A tryptophan on one helix, flanked by a tyrosine and a leucine, is the landmark of this site. Our target is a bacterial HTH araC/xylS-type domain-containing protein, and our binder is a helical miniprotein of 63 residues.

Here is the target: MHSRPAQPWSLDELAREVGLSKTILHERFIEFVGCPPIQYLTEWRMQLAAERLQNSSDTIAEIALYVGYGSESALSRAFKRLVGVSPATFRATPAHERRAILDRRSQARLAS

And here is the starting binder: MSREEFERLFDELQREAGLEEYRDELYAIFMALVRAEGEDEEAAFSYTINSFRRALERRARRR

Folding the sequences together gives this model.
Amino acid sequence: MHSRPAQPWSLDELAREVGLSKTILHERFIEFVGCPPIQYLTEWRMQLAAERLQNSSDTIAEIALYVGYGSESALSRAFKRLVGVSPATFRATPAHERRAILDRRSQARLAS
Amino acid sequence: MSREEFERLFDELQREAGLEEYRDELYAIFMALVRAEGEDEEAAFSYTINSFRRALERRARRR
């Protein structure tokens, strides 16, 4: 429980750090990472949130701050959009079913 | 995983995929991603290498 929250980052900051334009960085992400940069970061943040929901009693608001969201409602919207259920519903779901939920979202994205 | 282990696997994967021309660029991108993913570097390295492996599998299917 000692990891600090993910640092906010922007495409501008990342592009500057690696010495690429935002356009080229976006293209490299798609080709060599498999999704746009914002989607990649969003998926990472949702994975961290899902882990905290399963492995702690932290409130949804506390988890939002931990993963770099400004409010519980912002996290809940992003989480429901990406994962398919709210954070509260996800936490209330039995562990086996939680894994299936995450797997279905990943597979649905690949099938598109 | 440690940074050293990540670097070893990264180089193995990019060489197998024939991406030597892009090696330094990809390395810089992935190190910046690990920094953006938070201070738990070992978890971030693991997440990043697994994402790279999956992306290379998709790329190989297109080639």

Every structure and binding outcome we discuss is a computational estimate, with no measurement behind it.

The binder's second helix lies along a nonpolar stretch that includes the target's Val18, Phe29 and Phe32, while its third helix meets Tyr40 and Trp44. Each candidate is compared with the template, the best design so far. Substitutions are always in the binder, and three-letter names belong to the target unless I say otherwise.

## Candidate 1

We begin with glutamate 37 to lysine and glutamate 39 to aspartate. Predicted affinity is essentially unchanged, so the template stays. Lysine rests against Trp44 as glutamate did, suggesting that this contact tolerates either charge. The loop aspartate hydrogen-bonds to Tyr66, but contacts with Val18 and Phe32 slip away elsewhere.

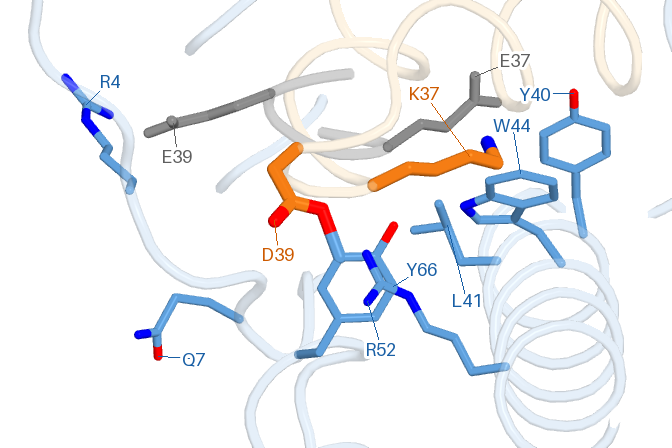
Glutamate 37 to lysine and glutamate 39 to aspartate near Trp44 and Tyr66, with old side chains gray, new ones orange and target residues blue. These views use one predicted model apiece and draw its polar contacts as dashes; some don't hold up in repeat predictions, and the text doesn't count them.

## Candidate 2

Arginine 58 to glutamate, with arginine 62 to proline, is neutral in silico and is not kept. Position 58 loses its contact with Leu110, apparently at little cost, and position 62 has no lasting target contact in either form.

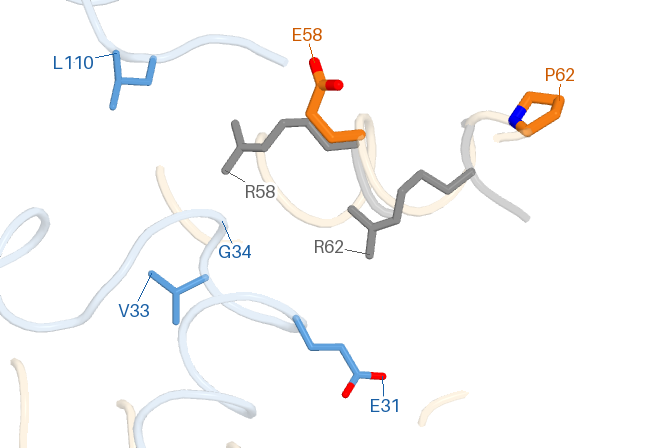
Arginine 58 to glutamate and arginine 62 to proline, shown with Val33 and Leu110.

## Candidate 3

Alanine 36 to isoleucine and glutamate 39 to proline are together expected to help, and this becomes the template. The alanine touched Trp9, whereas the larger isoleucine reaches Leu14, plausibly burying more nonpolar surface. Proline makes no persistent contact, though it might stiffen the loop. The binder's Ala55 also picks up Phe32.

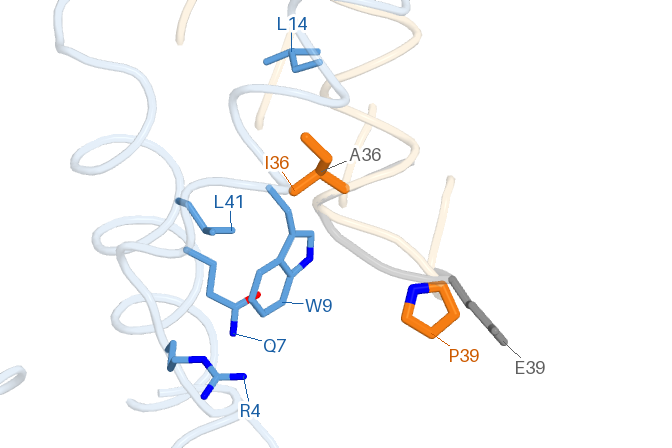
Alanine 36 to isoleucine and glutamate 39 to proline, with Trp9, Leu14 and Leu41.

## Candidate 4

With glutamate 37 to glutamine and tyrosine 47 to phenylalanine, predicted affinity holds level, and we keep the template. Glutamine gives up a hydrogen bond to Tyr40. Phenylalanine, lacking the hydroxyl, loses one to the backbone of Trp44, but retains the ring's packing and adds Glu43. These changes may cancel.

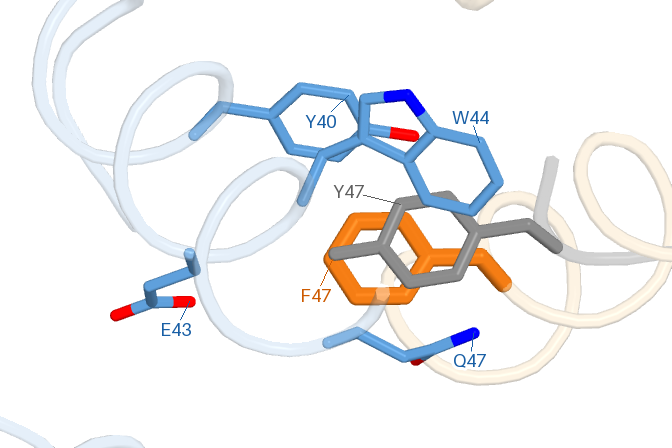
Tyrosine 47 to phenylalanine among Tyr40, Glu43, Trp44 and Gln47.

## Candidate 5

Alanine 44 to proline plus phenylalanine 52 to aspartate underperforms badly in silico and is dropped. No reliable bound arrangement emerges. The alanine only grazed Trp44, while the phenylalanine lay against Phe32. Proline can disturb a helix, and aspartate puts charge where an aromatic ring fitted, so either could be responsible.

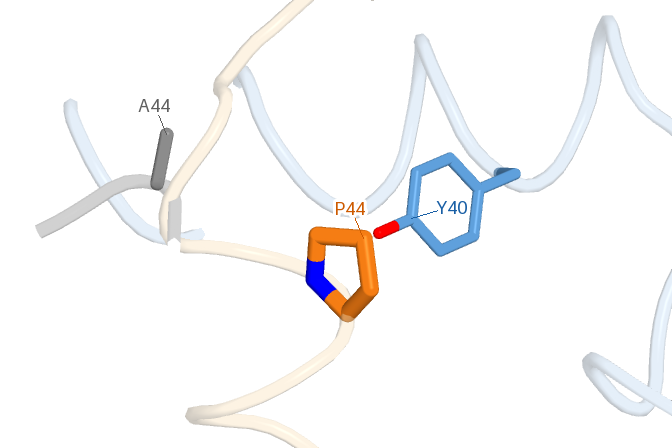
Alanine 44 to proline near Tyr40, with the variant overlaid on the template's pose.

## Candidate 6

Next come glutamate 42 to aspartate and threonine 48 to asparagine. Predicted affinity is higher, and both are carried forward. The local contacts do not explain why: position 42 stays clear of the target, and asparagine hydrogen-bonds to Tyr40 just as threonine did. Elsewhere, the binder's Leu33 and Ile36 gain Leu41, and its Ile29 gains Phe29, hinting at a better-seated second helix.

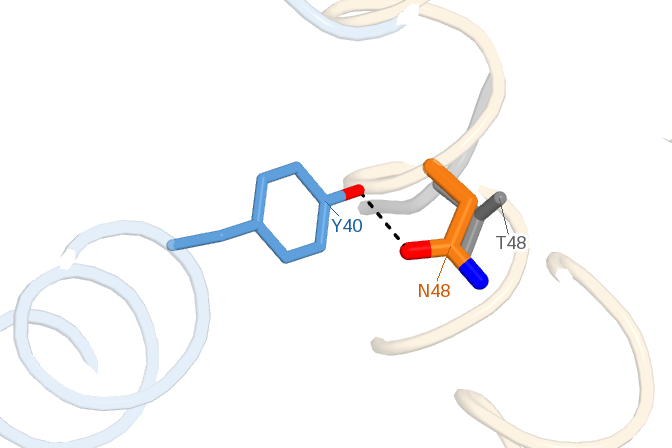
Threonine 48 to asparagine beside Tyr40.

## Candidate 7

Alanine 28 to isoleucine, paired with isoleucine 36 to alanine, is expected to hurt, so the template stands. The added bulk at 28 finds only the same partner, Val18. Shrinking 36 preserves its contact with Trp9 but loses Leu41, as does the binder's Leu33. Together with candidate 3, this suggests that 36 benefits from isoleucine's reach, although neither candidate changes it alone.

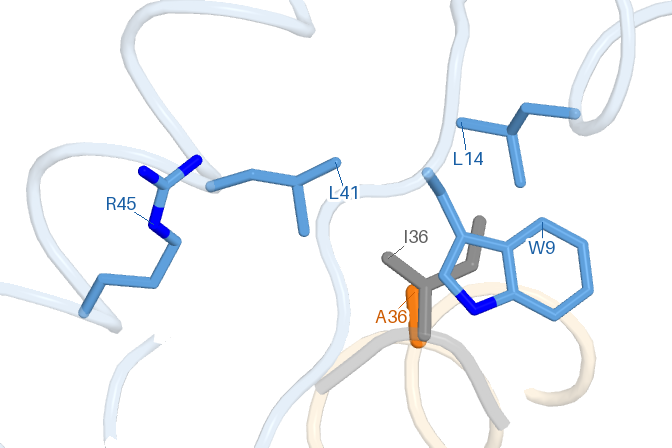
Isoleucine 36 to alanine, with Trp9, Leu14 and Leu41.

## Candidate 8

For isoleucine 29 to methionine and serine 51 to valine, predicted affinity is lower, and neither is kept. Methionine holds on to Val18, Leu25 and Phe29 but lets go of Leu20 and Arg28. Valine contacts Val33, where serine met Tyr40, and the binder's packing against Leu41 disappears. Both newcomers are nonpolar, so shape probably matters as well as greasiness.

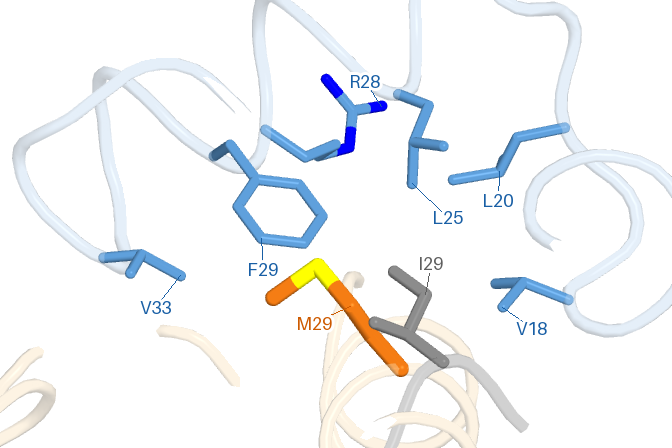
Isoleucine 29 to methionine amid Val18, Leu20, Leu25, Arg28 and Phe29.

## Candidate 9

Glutamate 37 to aspartate with leucine 56 to glycine is expected to hurt severely, and we discard it. Aspartate still packs and hydrogen-bonds with Trp44, though the backbone bond is gone. Position 56 has no stable target contact either way, but glycine may loosen the third helix. In keeping with that, the binder's nearby Arg59 trades its salt bridge with Glu31 for a backbone hydrogen bond.

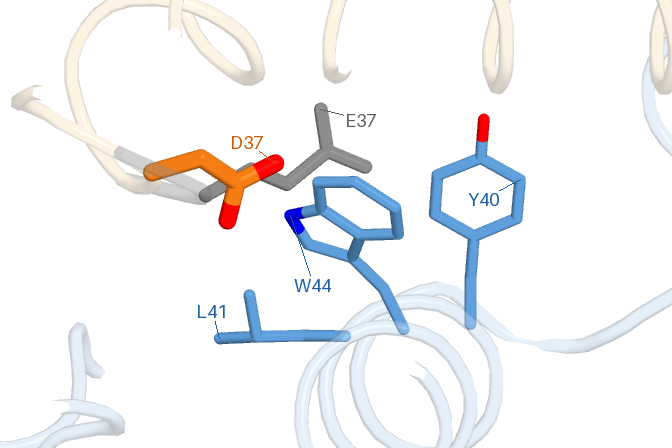
Glutamate 37 to aspartate beside Tyr40, Leu41 and Trp44.

## Candidate 10

Now take isoleucine 36 to leucine, glutamate 37 to arginine and leucine 56 to arginine. Predicted affinity is far lower, so the template remains. The complex is too uncertain for us to read new contacts. Position 36 had met Trp9 and Leu41, and 37 had met Trp44. Their fit may suffer, or the binder's own fold may need its leucine at 56.

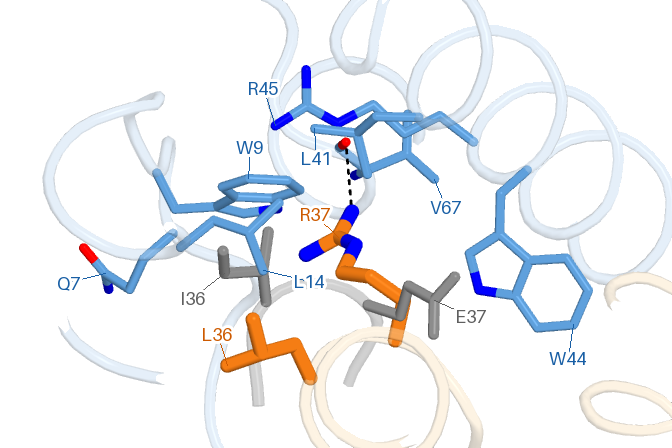
Isoleucine 36 to leucine and glutamate 37 to arginine, with Trp9, Leu41, Trp44 and Arg45.

## Candidate 11

Glutamate 37 to glutamine and tyrosine 47 to phenylalanine return, now on the template from candidate 6. The pair outperforms it in silico and is adopted. Glutamine preserves the packing and backbone hydrogen bond with Trp44, and phenylalanine again adds Glu43. Neighbouring contacts shuffle, with the binder's Ile36 exchanging Trp9 for Leu14.

Why the difference from candidate 4? This template already lacks the hydrogen bonds that were sacrificed there, so the same pair may have less to lose.

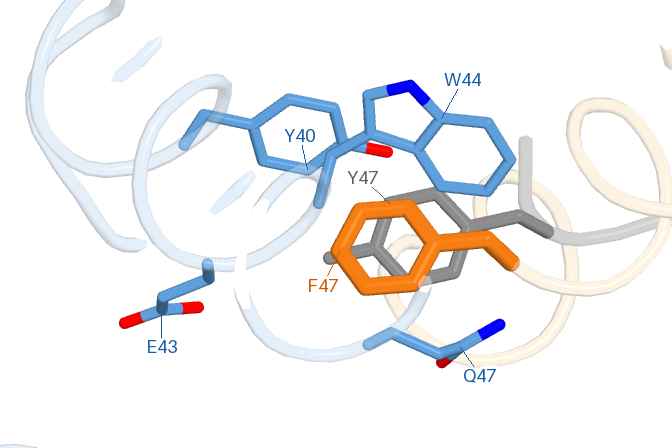
Tyrosine 47 to phenylalanine, with Tyr40, Glu43, Trp44 and Gln47.

## Candidate 12

Arginine 54 to tyrosine and arginine 58 to isoleucine give a much lower predicted affinity and are set aside. Both arginines leaned on Leu110, and without them no dependable pose is found. Candidate 2 tolerated glutamate at 58, so suspicion falls on the change at 54, or on making this stretch more hydrophobic.

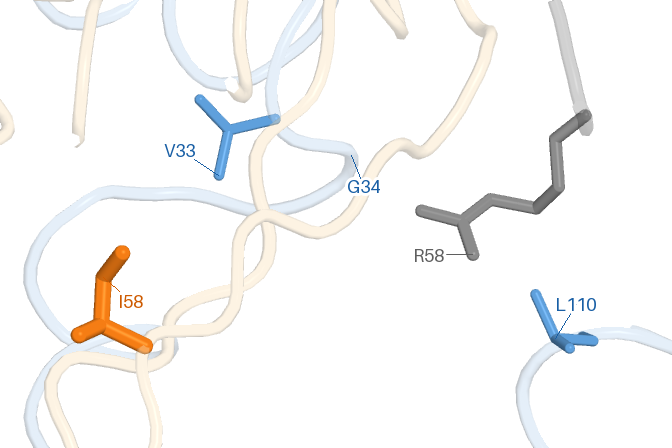
Arginine 58 to isoleucine near Val33, Gly34 and Leu110, with the variant superimposed on the template's pose.

## Candidate 13

Tyrosine 22 to phenylalanine plus alanine 55 to histidine is expected to make little difference, leaving the template in place. Either ring at 22 lies against Arg28 and Phe32. Histidine keeps alanine's contact with Val33, adds Phe32 and Gly34, and hydrogen-bonds to the backbone of Glu31. More contacts, then, need not mean higher predicted affinity.

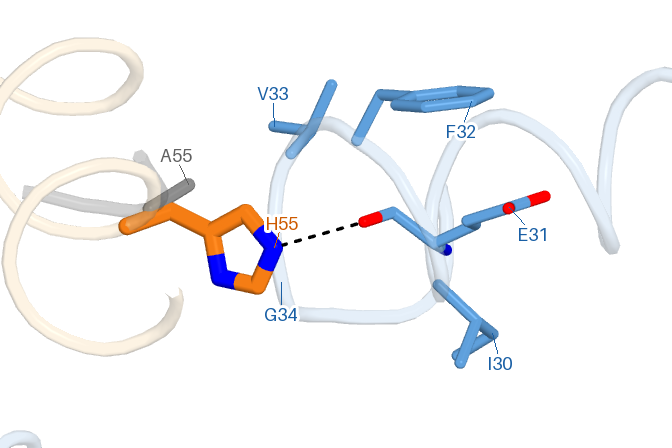
Alanine 55 to histidine alongside Glu31, Phe32, Val33 and Gly34.

## Candidate 14

Here we have glutamate 25 to methionine, alanine 32 to glycine and asparagine 50 to arginine. Predicted affinity is higher, giving us a new template. Methionine surrenders the salt bridge with Arg28 but still packs against it and Leu20, and now reaches Phe32. Glycine loses alanine's contact with Glu17 and only brushes Leu14. Arginine hydrogen-bonds to Gln47, where asparagine had no regular partner. The extra packing and the new bond are both plausible contributors.

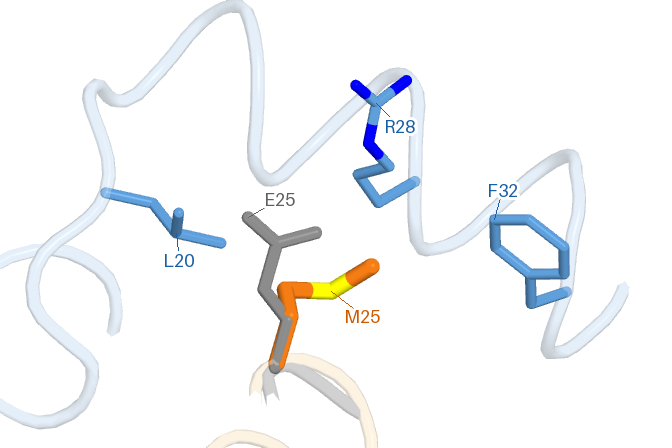
Glutamate 25 to methionine, with Leu20, Arg28 and Phe32.

## Candidate 15

Phenylalanine 47 to tyrosine, asparagine 48 to serine and serine 51 to glycine underperform by a wide margin in silico, and none is retained. Tyrosine bonds to the backbone of Trp44 but loses Glu43. Positions 48 and 51 both largely release Tyr40, giving up a hydrogen bond and a packing contact, respectively. Since earlier templates tolerated tyrosine at 47, the looser hold on Tyr40, or glycine's flexibility, seems the likelier cause.

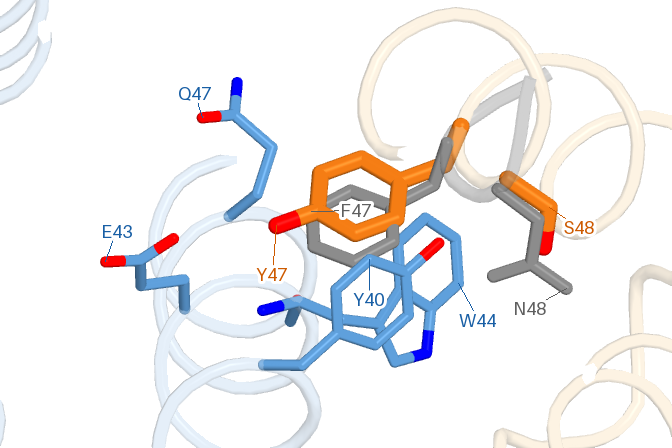
Phenylalanine 47 to tyrosine and asparagine 48 to serine, near Tyr40, Glu43, Trp44 and Gln47.

## Candidate 16

Leucine 19 to glutamate, leucine 33 to isoleucine and aspartate 40 to asparagine are expected to hurt greatly, so the template holds. Glutamate abandons Phe32. At 33, leucine spanned Leu14, Phe29, Tyr40 and Leu41, while isoleucine, branching closer to the backbone, retains only Tyr40. Asparagine finds Leu48 and hydrogen-bonds to Tyr66, which apparently cannot repay the lost nonpolar packing.

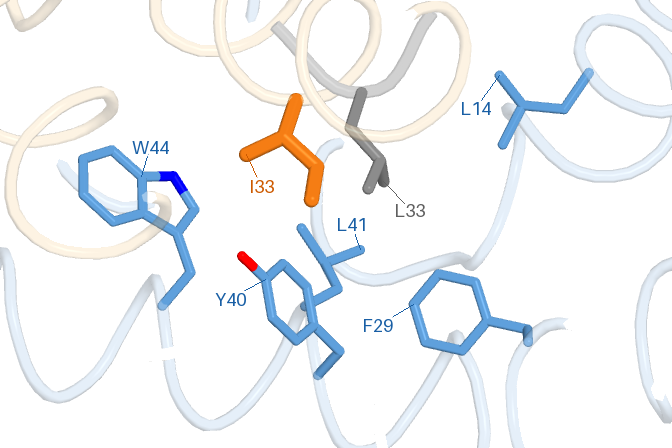
Leucine 33 to isoleucine among Leu14, Phe29, Tyr40, Leu41 and Trp44.

## The resulting binder

The best design is candidate 14, which also inherits the substitutions of candidates 3, 6 and 11. Its interface is confidently modelled, and its predicted affinity is far higher than that of the starting binder.

Its sequence is: MSREEFERLFDELQREAGLEEYRDMLYAIFMGLVRIQGPDEDAAFSFNIRSFRRALERRARRR

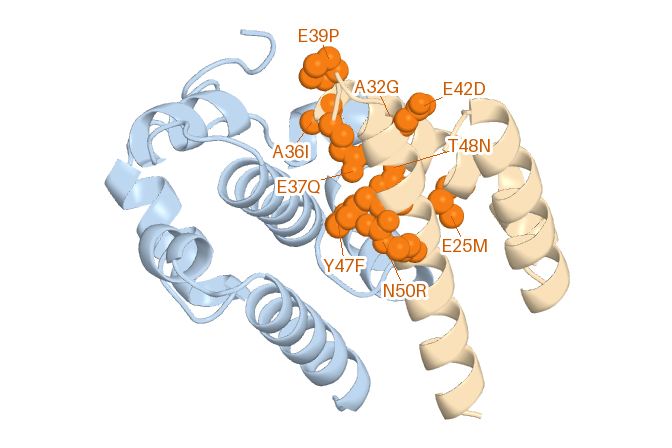
The whole final complex, with the target pale blue, the binder pale orange and side chains that differ from the start as orange spheres.

So what does this target want? The predictions favor a well-fitted nonpolar face on the binder's second helix. That means isoleucine at 29 against Val18, Leu25 and Phe29, with leucine at 33 and isoleucine at 36 against Leu14 and Leu41. Around Phe32, they favor leucines at 19 and 26, an aromatic ring at 22 and methionine at 25.

At the Tyr40 and Trp44 end, they favor phenylalanine at 47, supported by glutamine at 37, asparagine at 48 and serine at 51. Arginines at 35, 50 and 59 supply polar links to Glu17, Gln47 and Glu31.

Because substitutions always came in groups, the cautions are inferences too. The predictions argue against putting charge at 19 or 52, reshaping 29 or 33, shrinking 36, and making 54 and 58 hydrophobic together. They also discourage glycine or proline in the body of the third helix, and replacing leucine at 56, even though it makes no steady contact with the target.